# A minibinder on a bacterial acid phosphatase

The starting design is a 63-residue minibinder that lays an N-terminal loop and two helices against a bacterial acid phosphatase.

Target: MKRGKQAYNDARVEGDGVPRAFSEAFGYTISAQTTPEIFKLVTKLREDAGDLATRSAKQTYMRIRPFAYFKESTCRPEDEASLSTNGSYPSGHTSIGWATALVLAEVNPARQSEIIKRGYEMGQSRVICGYHWQSDVDAARVVASTVVATLHSNNEFNAQLAKAKAEFQRLNRRK

Starting binder: FFLKGMSKKERKKFYERAYKILEEILKFVKEDDDDDDDDKEDFIKFIEAVLEHIKKQIKELSQ

Folding the sequences together gives this model.
Amino acid sequence: MKRGKQAYNDARVEGDGVPRAFSEAFGYTISAQTTPEIFKLVTKLREDAGDLATRSAKQTYMRIRPFAYFKESTCRPEDEASLSTNGSYPSGHTSIGWATALVLAEVNPARQSEIIKRGYEMGQSRVICGYHWQSDVDAARVVASTVVATLHSNNEFNAQLAKAKAEFQRLNRRK
Amino acid sequence: FFLKGMSKKERKKFYERAYKILEEILKFVKEDDDDDDDDKEDFIKFIEAVLEHIKKQIKELSQ
């Protein structure tokens, strides 16, 4: 049941949901005001990671979601009506969480274990809450890893990552 | 959205690299002699769906 509250909160990836989910593991508050470069990295990455996982599978493969199959409540009952009408596919929430963890671990390697655990838990929150099957989550992690790996050949991504790393060094030096 | 900031040629290259990585992973997973894993079948289907989407994107960017 302790995981139930975290799993509930992990369903919110819009806005500052992802930065907030990772701030404790990362060791610093991630926000537009206090860490603008790290915040920009995470928020821009969210769209790349989430889009590939959700858009790619949505029209091609449709599997009934666990909560609809078992007729059980999710962690956010208010979302069930809209989610029961689409299929299960690689979890966009999982892709976003995993890609964010991988990249934040590059920014703050000293806390990579905590960061990676937090990203893993974000994916498992989808299974715990009945939104996705484990295979949806597993596939989403592979997709997210592929996106992150491929982005390292992109100049804009590398520049933003470098800015985020420089920002982290400044924060860490003041501590 | 880093992809949105890429040129058409750069986005095509991004998708081509992603396709190749996922295709190799899928090949390895299919060759694995673990024939009693039901989750493997669903994993393969999801990755195949991702590959089909990427292929469509590459085709559109080639025009």

In the binder's loop, Phe2 nestles among the target's Leu41, Lys44, Leu45, Glu156, Phe157 and Gln160, while the backbone hydrogen-bonds to target Asp48. Helix 1 follows the target from Val142 to Ser153. Helix 2 covers target Ala139 and Pro90 and reaches Arg63. All structures and binding effects described here are computed, and none is measured.

## The helical face

The first design changes aspartate 42 to tyrosine and valine 50 to threonine, and the predicted effect is neutral. In helix 2, Tyr42 trades a salt bridge with target Arg63 for packing against Arg63 and Tyr61, while Thr50 loses touch with target Val143. Gain and loss may cancel, and the starting design remains the running best.

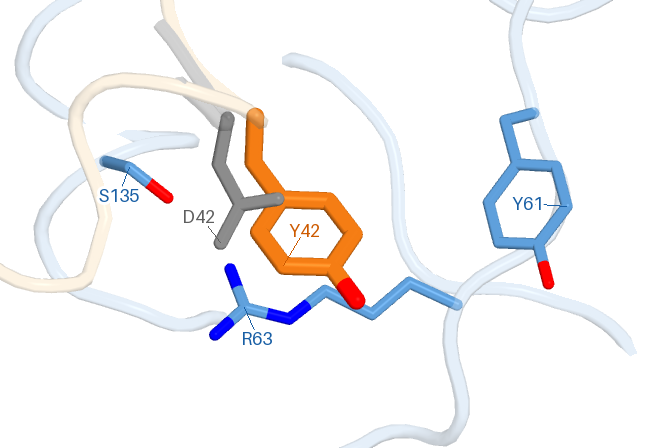
Aspartate 42 to tyrosine near target Tyr61 and Arg63, with the old side chain gray, the new one orange and target residues blue. In every panel, a dashed line is a polar contact in that particular model; the discussion ignores those that don't recur across predictions.

Aspartate 42 to isoleucine, made alone, is expected to make little difference and is not kept. Isoleucine still rests on target Arg63 but cannot pair with its charge, which suggests the salt bridge is dispensable.

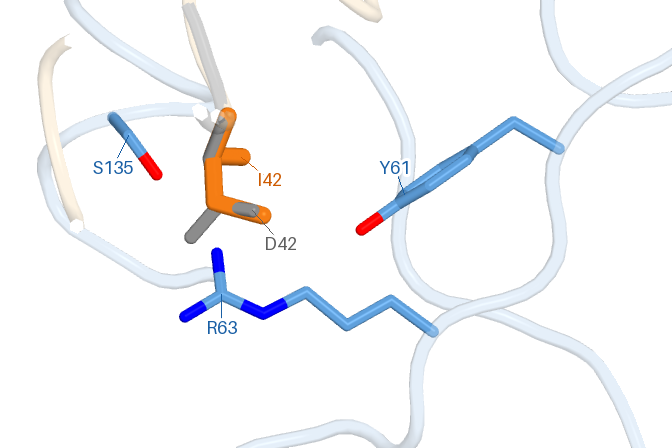
Aspartate 42 to isoleucine beside target Tyr61, Arg63 and Ser135.

Phenylalanine 14 to leucine with phenylalanine 46 to tryptophan is inferior by the score and is dropped. The binder's Phe14 lies on target Thr150 and Leu151, and its Phe46 on Pro90 and Ala139. The variant has no reliable placement, so lost coverage at 14 and crowding at 46 are only possibilities.

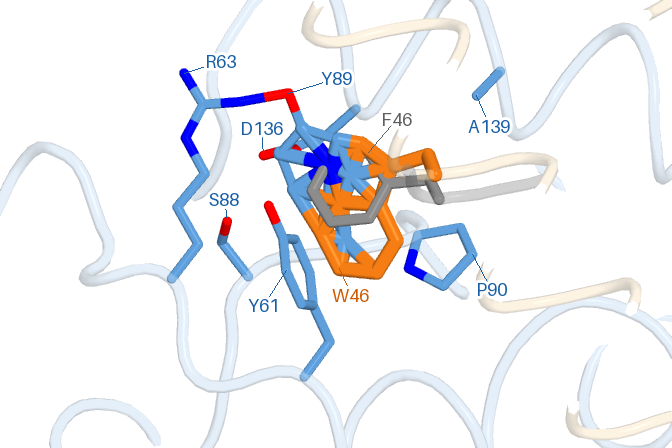
Phenylalanine 46 to tryptophan among target Tyr89, Pro90 and Ala139.

## The N-terminal loop

Phenylalanine 1 to serine is expected to help, and it gives a new running best. The ring lay against the target's acidic Glu47 and Asp48. Serine keeps the Glu47 contact and hydrogen-bonds to Asp48, and binder Lys4 gains a salt bridge with Glu47. A small hydroxyl plausibly suits these carboxylates better than an oily ring.

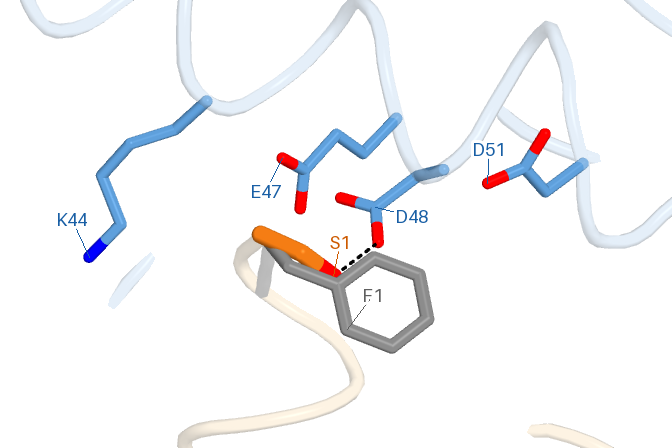
Phenylalanine 1 to serine beside target Glu47 and Asp48.

For phenylalanine 2 to serine, phenylalanine 14 to leucine and phenylalanine 46 to isoleucine together, the predicted effect is strongly negative. The design settles into no dependable pose and is discarded. Stripping three rings from the interface probably costs too much packing, particularly in the target's Leu41, Leu45 and Phe157 pocket, though their shares cannot be separated.

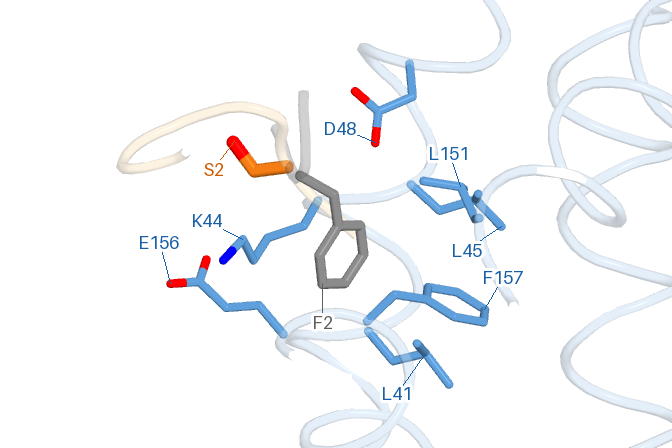
Phenylalanine 2 to serine, laid onto the earlier design's pose near target Leu41, Leu45 and Phe157.

Changing serine 1 to glutamate, tyrosine 15 to histidine and arginine 17 to leucine is expected to hurt, so the running best stands. The two helix 1 residues only graze the target, whereas Ser1 bonds to target Asp48. Glutamate might be repelled there, but the new pose is too uncertain to tell.

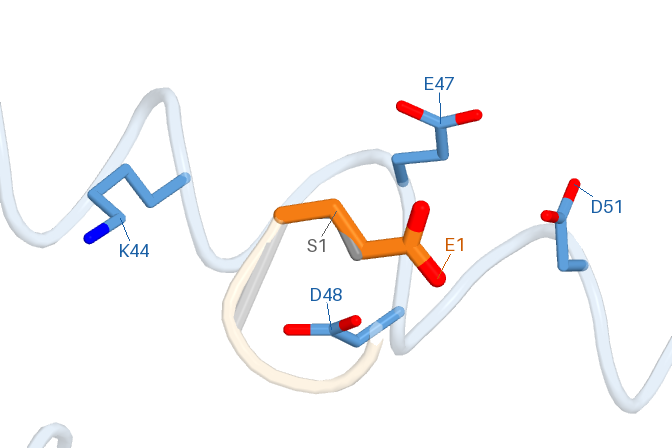
Serine 1 to glutamate near target Glu47, Asp48 and Asp51.

## Helix 2 and the flanking contacts

Aspartate 42 to histidine plus histidine 53 to glutamate is superior by the score and becomes the running best. His42 leans on target Arg63, giving up the salt bridge and a hydrogen bond to target Tyr61. Residue 53 shifts from target Ser56 to Arg55, whose positive charge may welcome a glutamate. Neither substitution is tested alone.

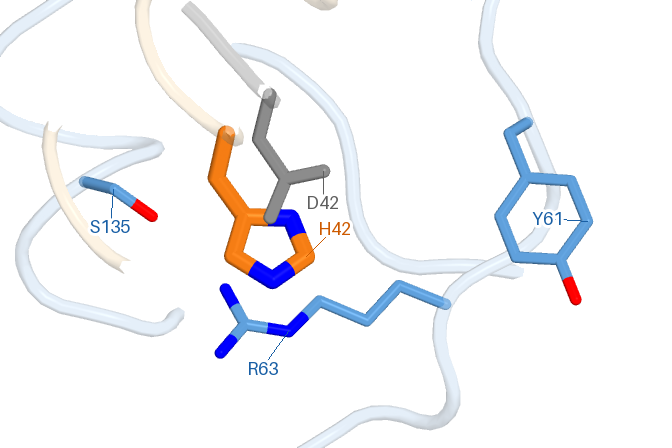
Aspartate 42 to histidine beside target Tyr61 and Arg63.

With leucine 3 to isoleucine, phenylalanine 46 to leucine and glutamine 57 to lysine, the predicted effect is positive, and all three carry forward. Ile3 keeps the backbone bond to target Asp48 and also reaches Asp51, to which binder Tyr15 now hydrogen-bonds. Leu46 stays on target Tyr89, Pro90 and Ala139, exchanging Ser88 and Asp136 for Tyr61. Lys57 meets target Leu52, where glutamine merely brushed Arg55. The gain may come from engaging target Asp51 and Leu52 more closely.

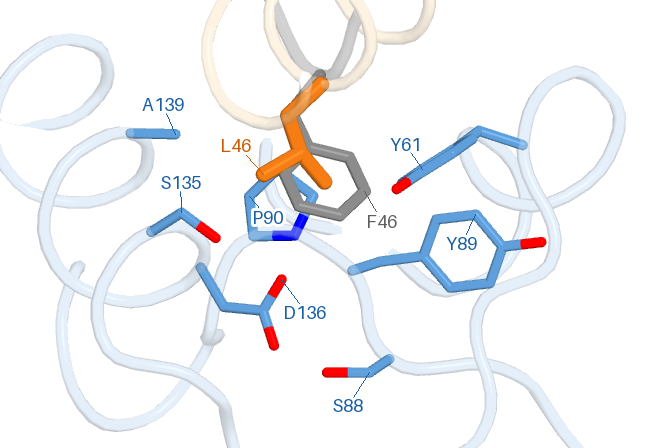
Phenylalanine 46 to leucine among target Tyr61, Tyr89, Pro90 and Ala139.

Phenylalanine 2 to asparagine, glycine 5 to arginine and aspartate 39 to glutamine are together expected to hurt badly, and they are set aside. No trustworthy pose emerges. The binder's Gly5 and Asp39 hardly reach the target, so the likeliest cause is replacing the ring in the Phe2 pocket with a small polar amide.

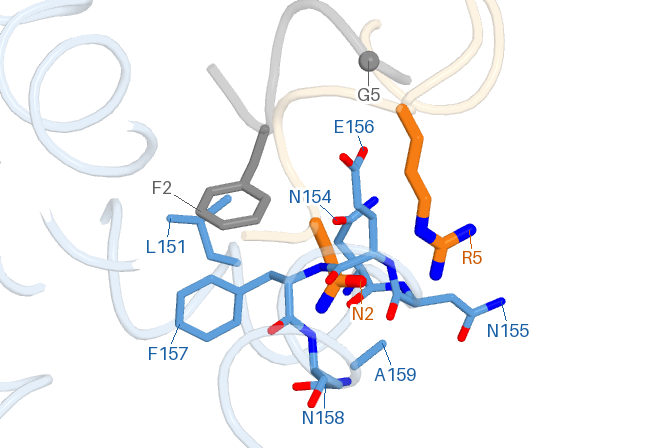
Phenylalanine 2 to asparagine and glycine 5 to arginine, laid onto the earlier design's pose near target Leu151, Glu156 and Phe157.

Leucine 22 to phenylalanine with phenylalanine 43 to histidine is far inferior by the score and is not kept. In the running best, Leu22 sits on target Thr146, and Phe43 covers target Asp138, Ala139 and Val142. Extra bulk at 22 or polarity at 43 could disturb this face, but the variant cannot be placed with confidence.

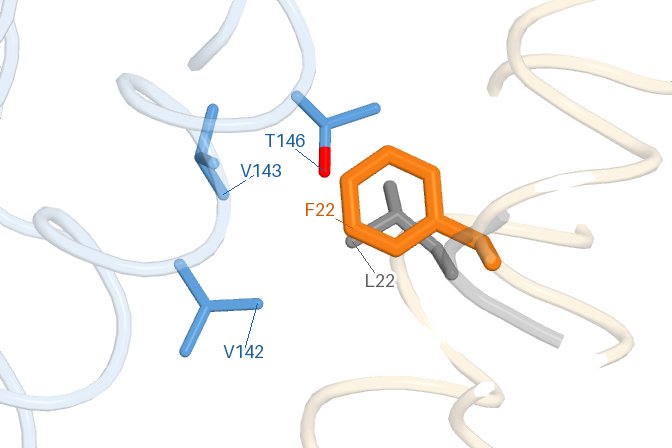
Leucine 22 to phenylalanine near target Val142, Val143 and Thr146.

## The target's acidic patch

Serine 1 to phenylalanine restores the original residue and is expected to hurt. The ring again lies on target Glu47 and Asp48, and the serine's hydrogen bond disappears. Binder Arg17 regains a bond to target Ser153, evidently without compensating. Serine stays, now favored by a single substitution in each direction.

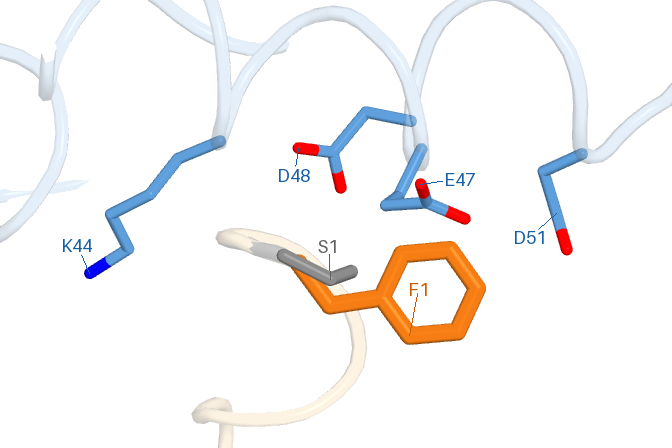
Serine 1 to phenylalanine beside target Glu47 and Asp48.

The predicted effect of serine 1 to tryptophan with tyrosine 15 to phenylalanine is sharply negative, leaving the running best unchanged. Trp1 touches target Glu47 and Asp51 but lacks the bond to Asp48. Phe15 has no hydroxyl to offer Asp51, and binder Ile3 loses that residue too. Removing both hydroxyls likely leaves the acidic patch short of partners.

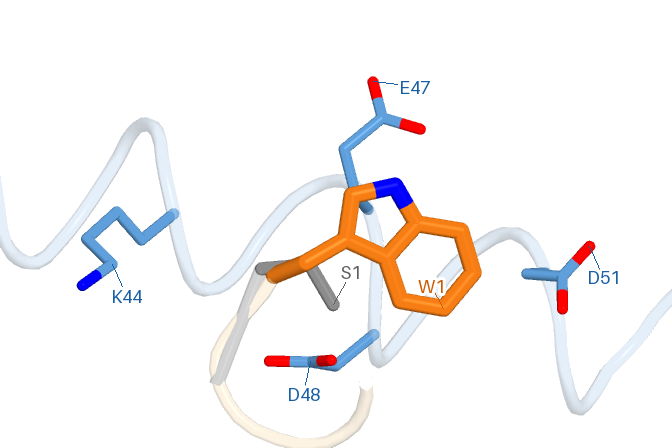
Serine 1 to tryptophan near target Glu47, Asp48 and Asp51.

## The target's Ala139 to Thr150 helix and the loops nearby

Alanine 18 to valine combined with phenylalanine 43 to aspartate is inferior by the score and is dropped. Val18 sits against target Thr146 and Thr150, which alanine scarcely reached. Asp43, however, gives up the ring's packing and puts a negative charge near target Asp138, which probably outweighs any gain.

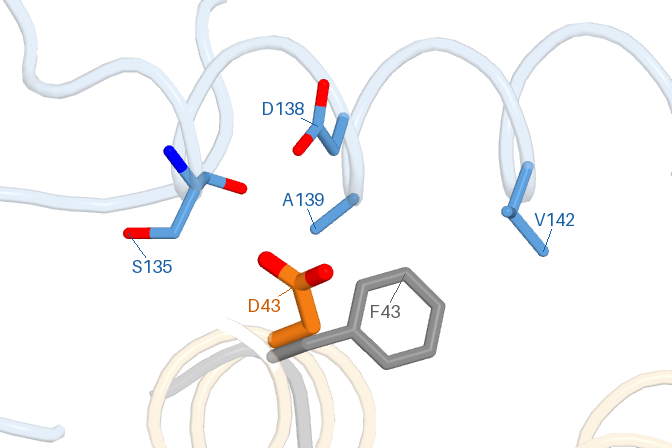
Phenylalanine 43 to aspartate near target Asp138, Ala139 and Val142.

Isoleucine 21 to valine and glutamate 52 to arginine are jointly expected to hurt greatly, and neither is kept. The binder's Ile21 rests on target Thr146, while its Glu52 has no lasting target contact. The variant's pose is unreliable, and these contacts do not explain so large a drop.

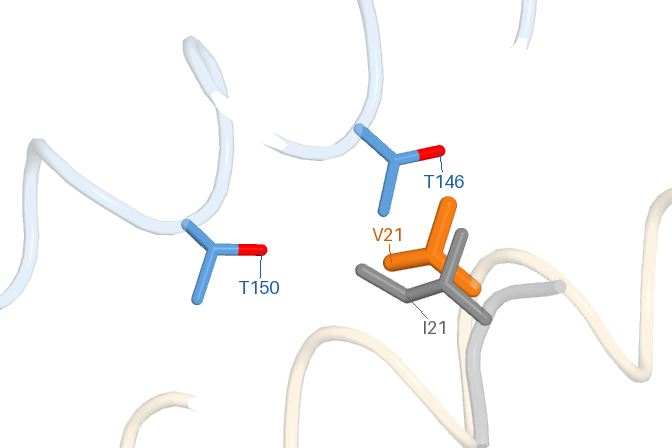
Isoleucine 21 to valine beside target Thr146 and Thr150.

Back in the loop, isoleucine 3 to methionine with lysine 4 to methionine is much inferior by the score and is discarded. Ile3 lies on target Asp48 and Asp51, with Lys4 just reaching Glu47. No convincing pose forms, perhaps because the loop loses both a branched side chain and a positive charge beside these acids.

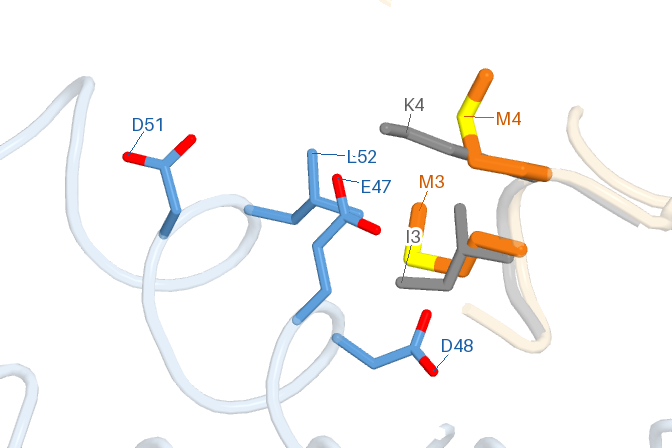
Isoleucine 3 and lysine 4 to methionine near target Glu47, Asp48 and Asp51.

Alanine 18 to threonine with leucine 46 to tyrosine is expected to help, and this design becomes the running best. Thr18 turns a glancing contact into a hydrogen bond with target Thr150. Tyr46 keeps target Tyr89, Pro90 and Ala139, trades Tyr61 and Ser135 for Asp136, Ala140 and Val143, and hydrogen-bonds to the backbone of Ser91. Both plausibly add a well-placed hydroxyl, though the credit cannot be divided.

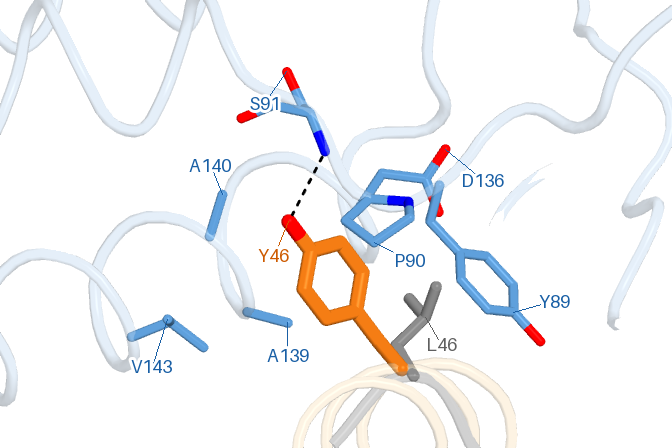
Leucine 46 to tyrosine among target Tyr89, Pro90, Ser91, Ala139 and Val143.

For lysine 4 to leucine with phenylalanine 43 to isoleucine, the predicted effect is heavily negative, and the pair is dropped. Leu4 forfeits the salt bridge to target Glu47, and Ile43 keeps target Ala139 but loses Val142. The bonds from binder Tyr15 to target Asp51 and from binder Tyr46 to target Ser91 also vanish, suggesting a wider loosening.

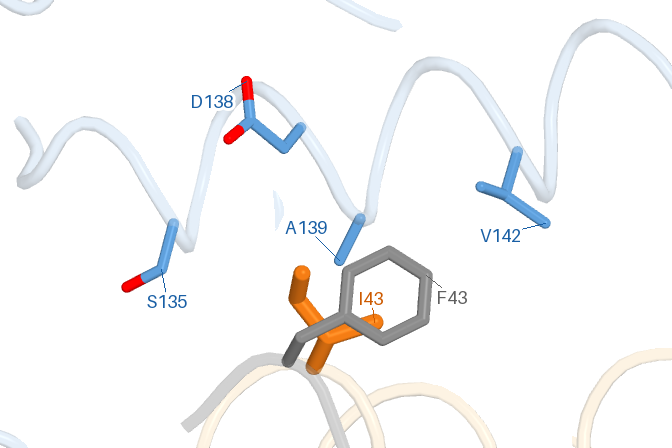
Phenylalanine 43 to isoleucine beside target Ala139 and Val142.

Arginine 17 to lysine with leucine 22 to serine is expected to hurt severely and is not kept. Binder Arg17 only skims target Thr150 and Ser153, whereas Leu22 covers target Val143 and Thr146. Losing that hydrophobic cover is the likelier cause, although the variant has no dependable pose to check.

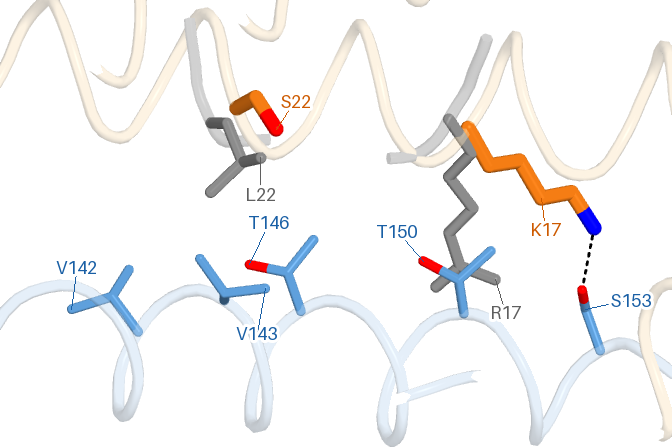
Arginine 17 to lysine and leucine 22 to serine along target Val143, Thr146, Thr150 and Ser153.

## The whole interface

The best design overall is the one that introduces Thr18 and Tyr46, and it also carries Ser1, Ile3, His42, Glu53 and Lys57. It is far superior to the start by the score, with a confidently predicted interface.

Final binder: SFIKGMSKKERKKFYERTYKILEEILKFVKEDDDDDDDDKEHFIKYIEAVLEEIKKKIKELSQ

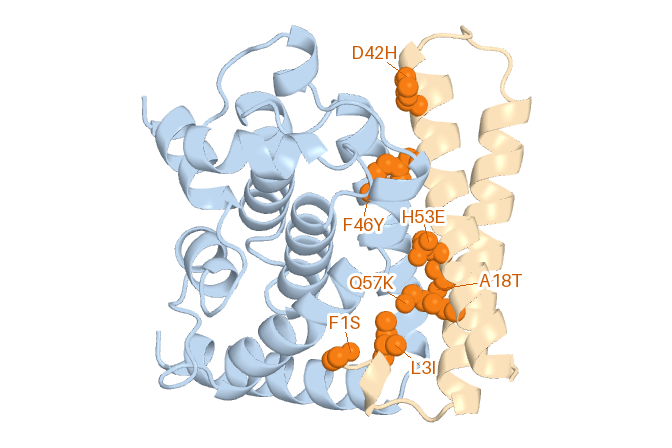
The final complex, with the target pale blue, the binder pale orange and side chains that differ from the start as orange spheres.

At the target's acidic Glu47, Asp48 and Asp51, the predictions favor hydrogen-bond donors and positive charges: the binder's Ser1, Lys4, Tyr15 and Lys57, along with the backbone of Phe2 and Ile3. The neighboring pocket appears to want the ring of Phe2.

Along the target's Ala139 to Leu151 stretch, they favor hydrophobic cover from binder Phe14, Ile21, Leu22 and Phe43, with Thr18 bonding to target Thr150. Binder Tyr46 supplies both a ring for target Pro90 and a hydroxyl within reach of the Ser91 backbone. Binder position 42 tolerates varied side chains, and Glu53 ends up bonded to target Thr54.

Only the preference for serine over phenylalanine at position 1 and the tolerance at 42 rest on single substitutions, and the rest is inferred from combinations. With that caution, the predictions favor avoiding bulky or acidic residues at binder position 1, small polar ones at 2 or 22, loss of the charge at 4 or the hydroxyl at 15, and replacement of the ring at 43, especially by an acid next to target Asp138.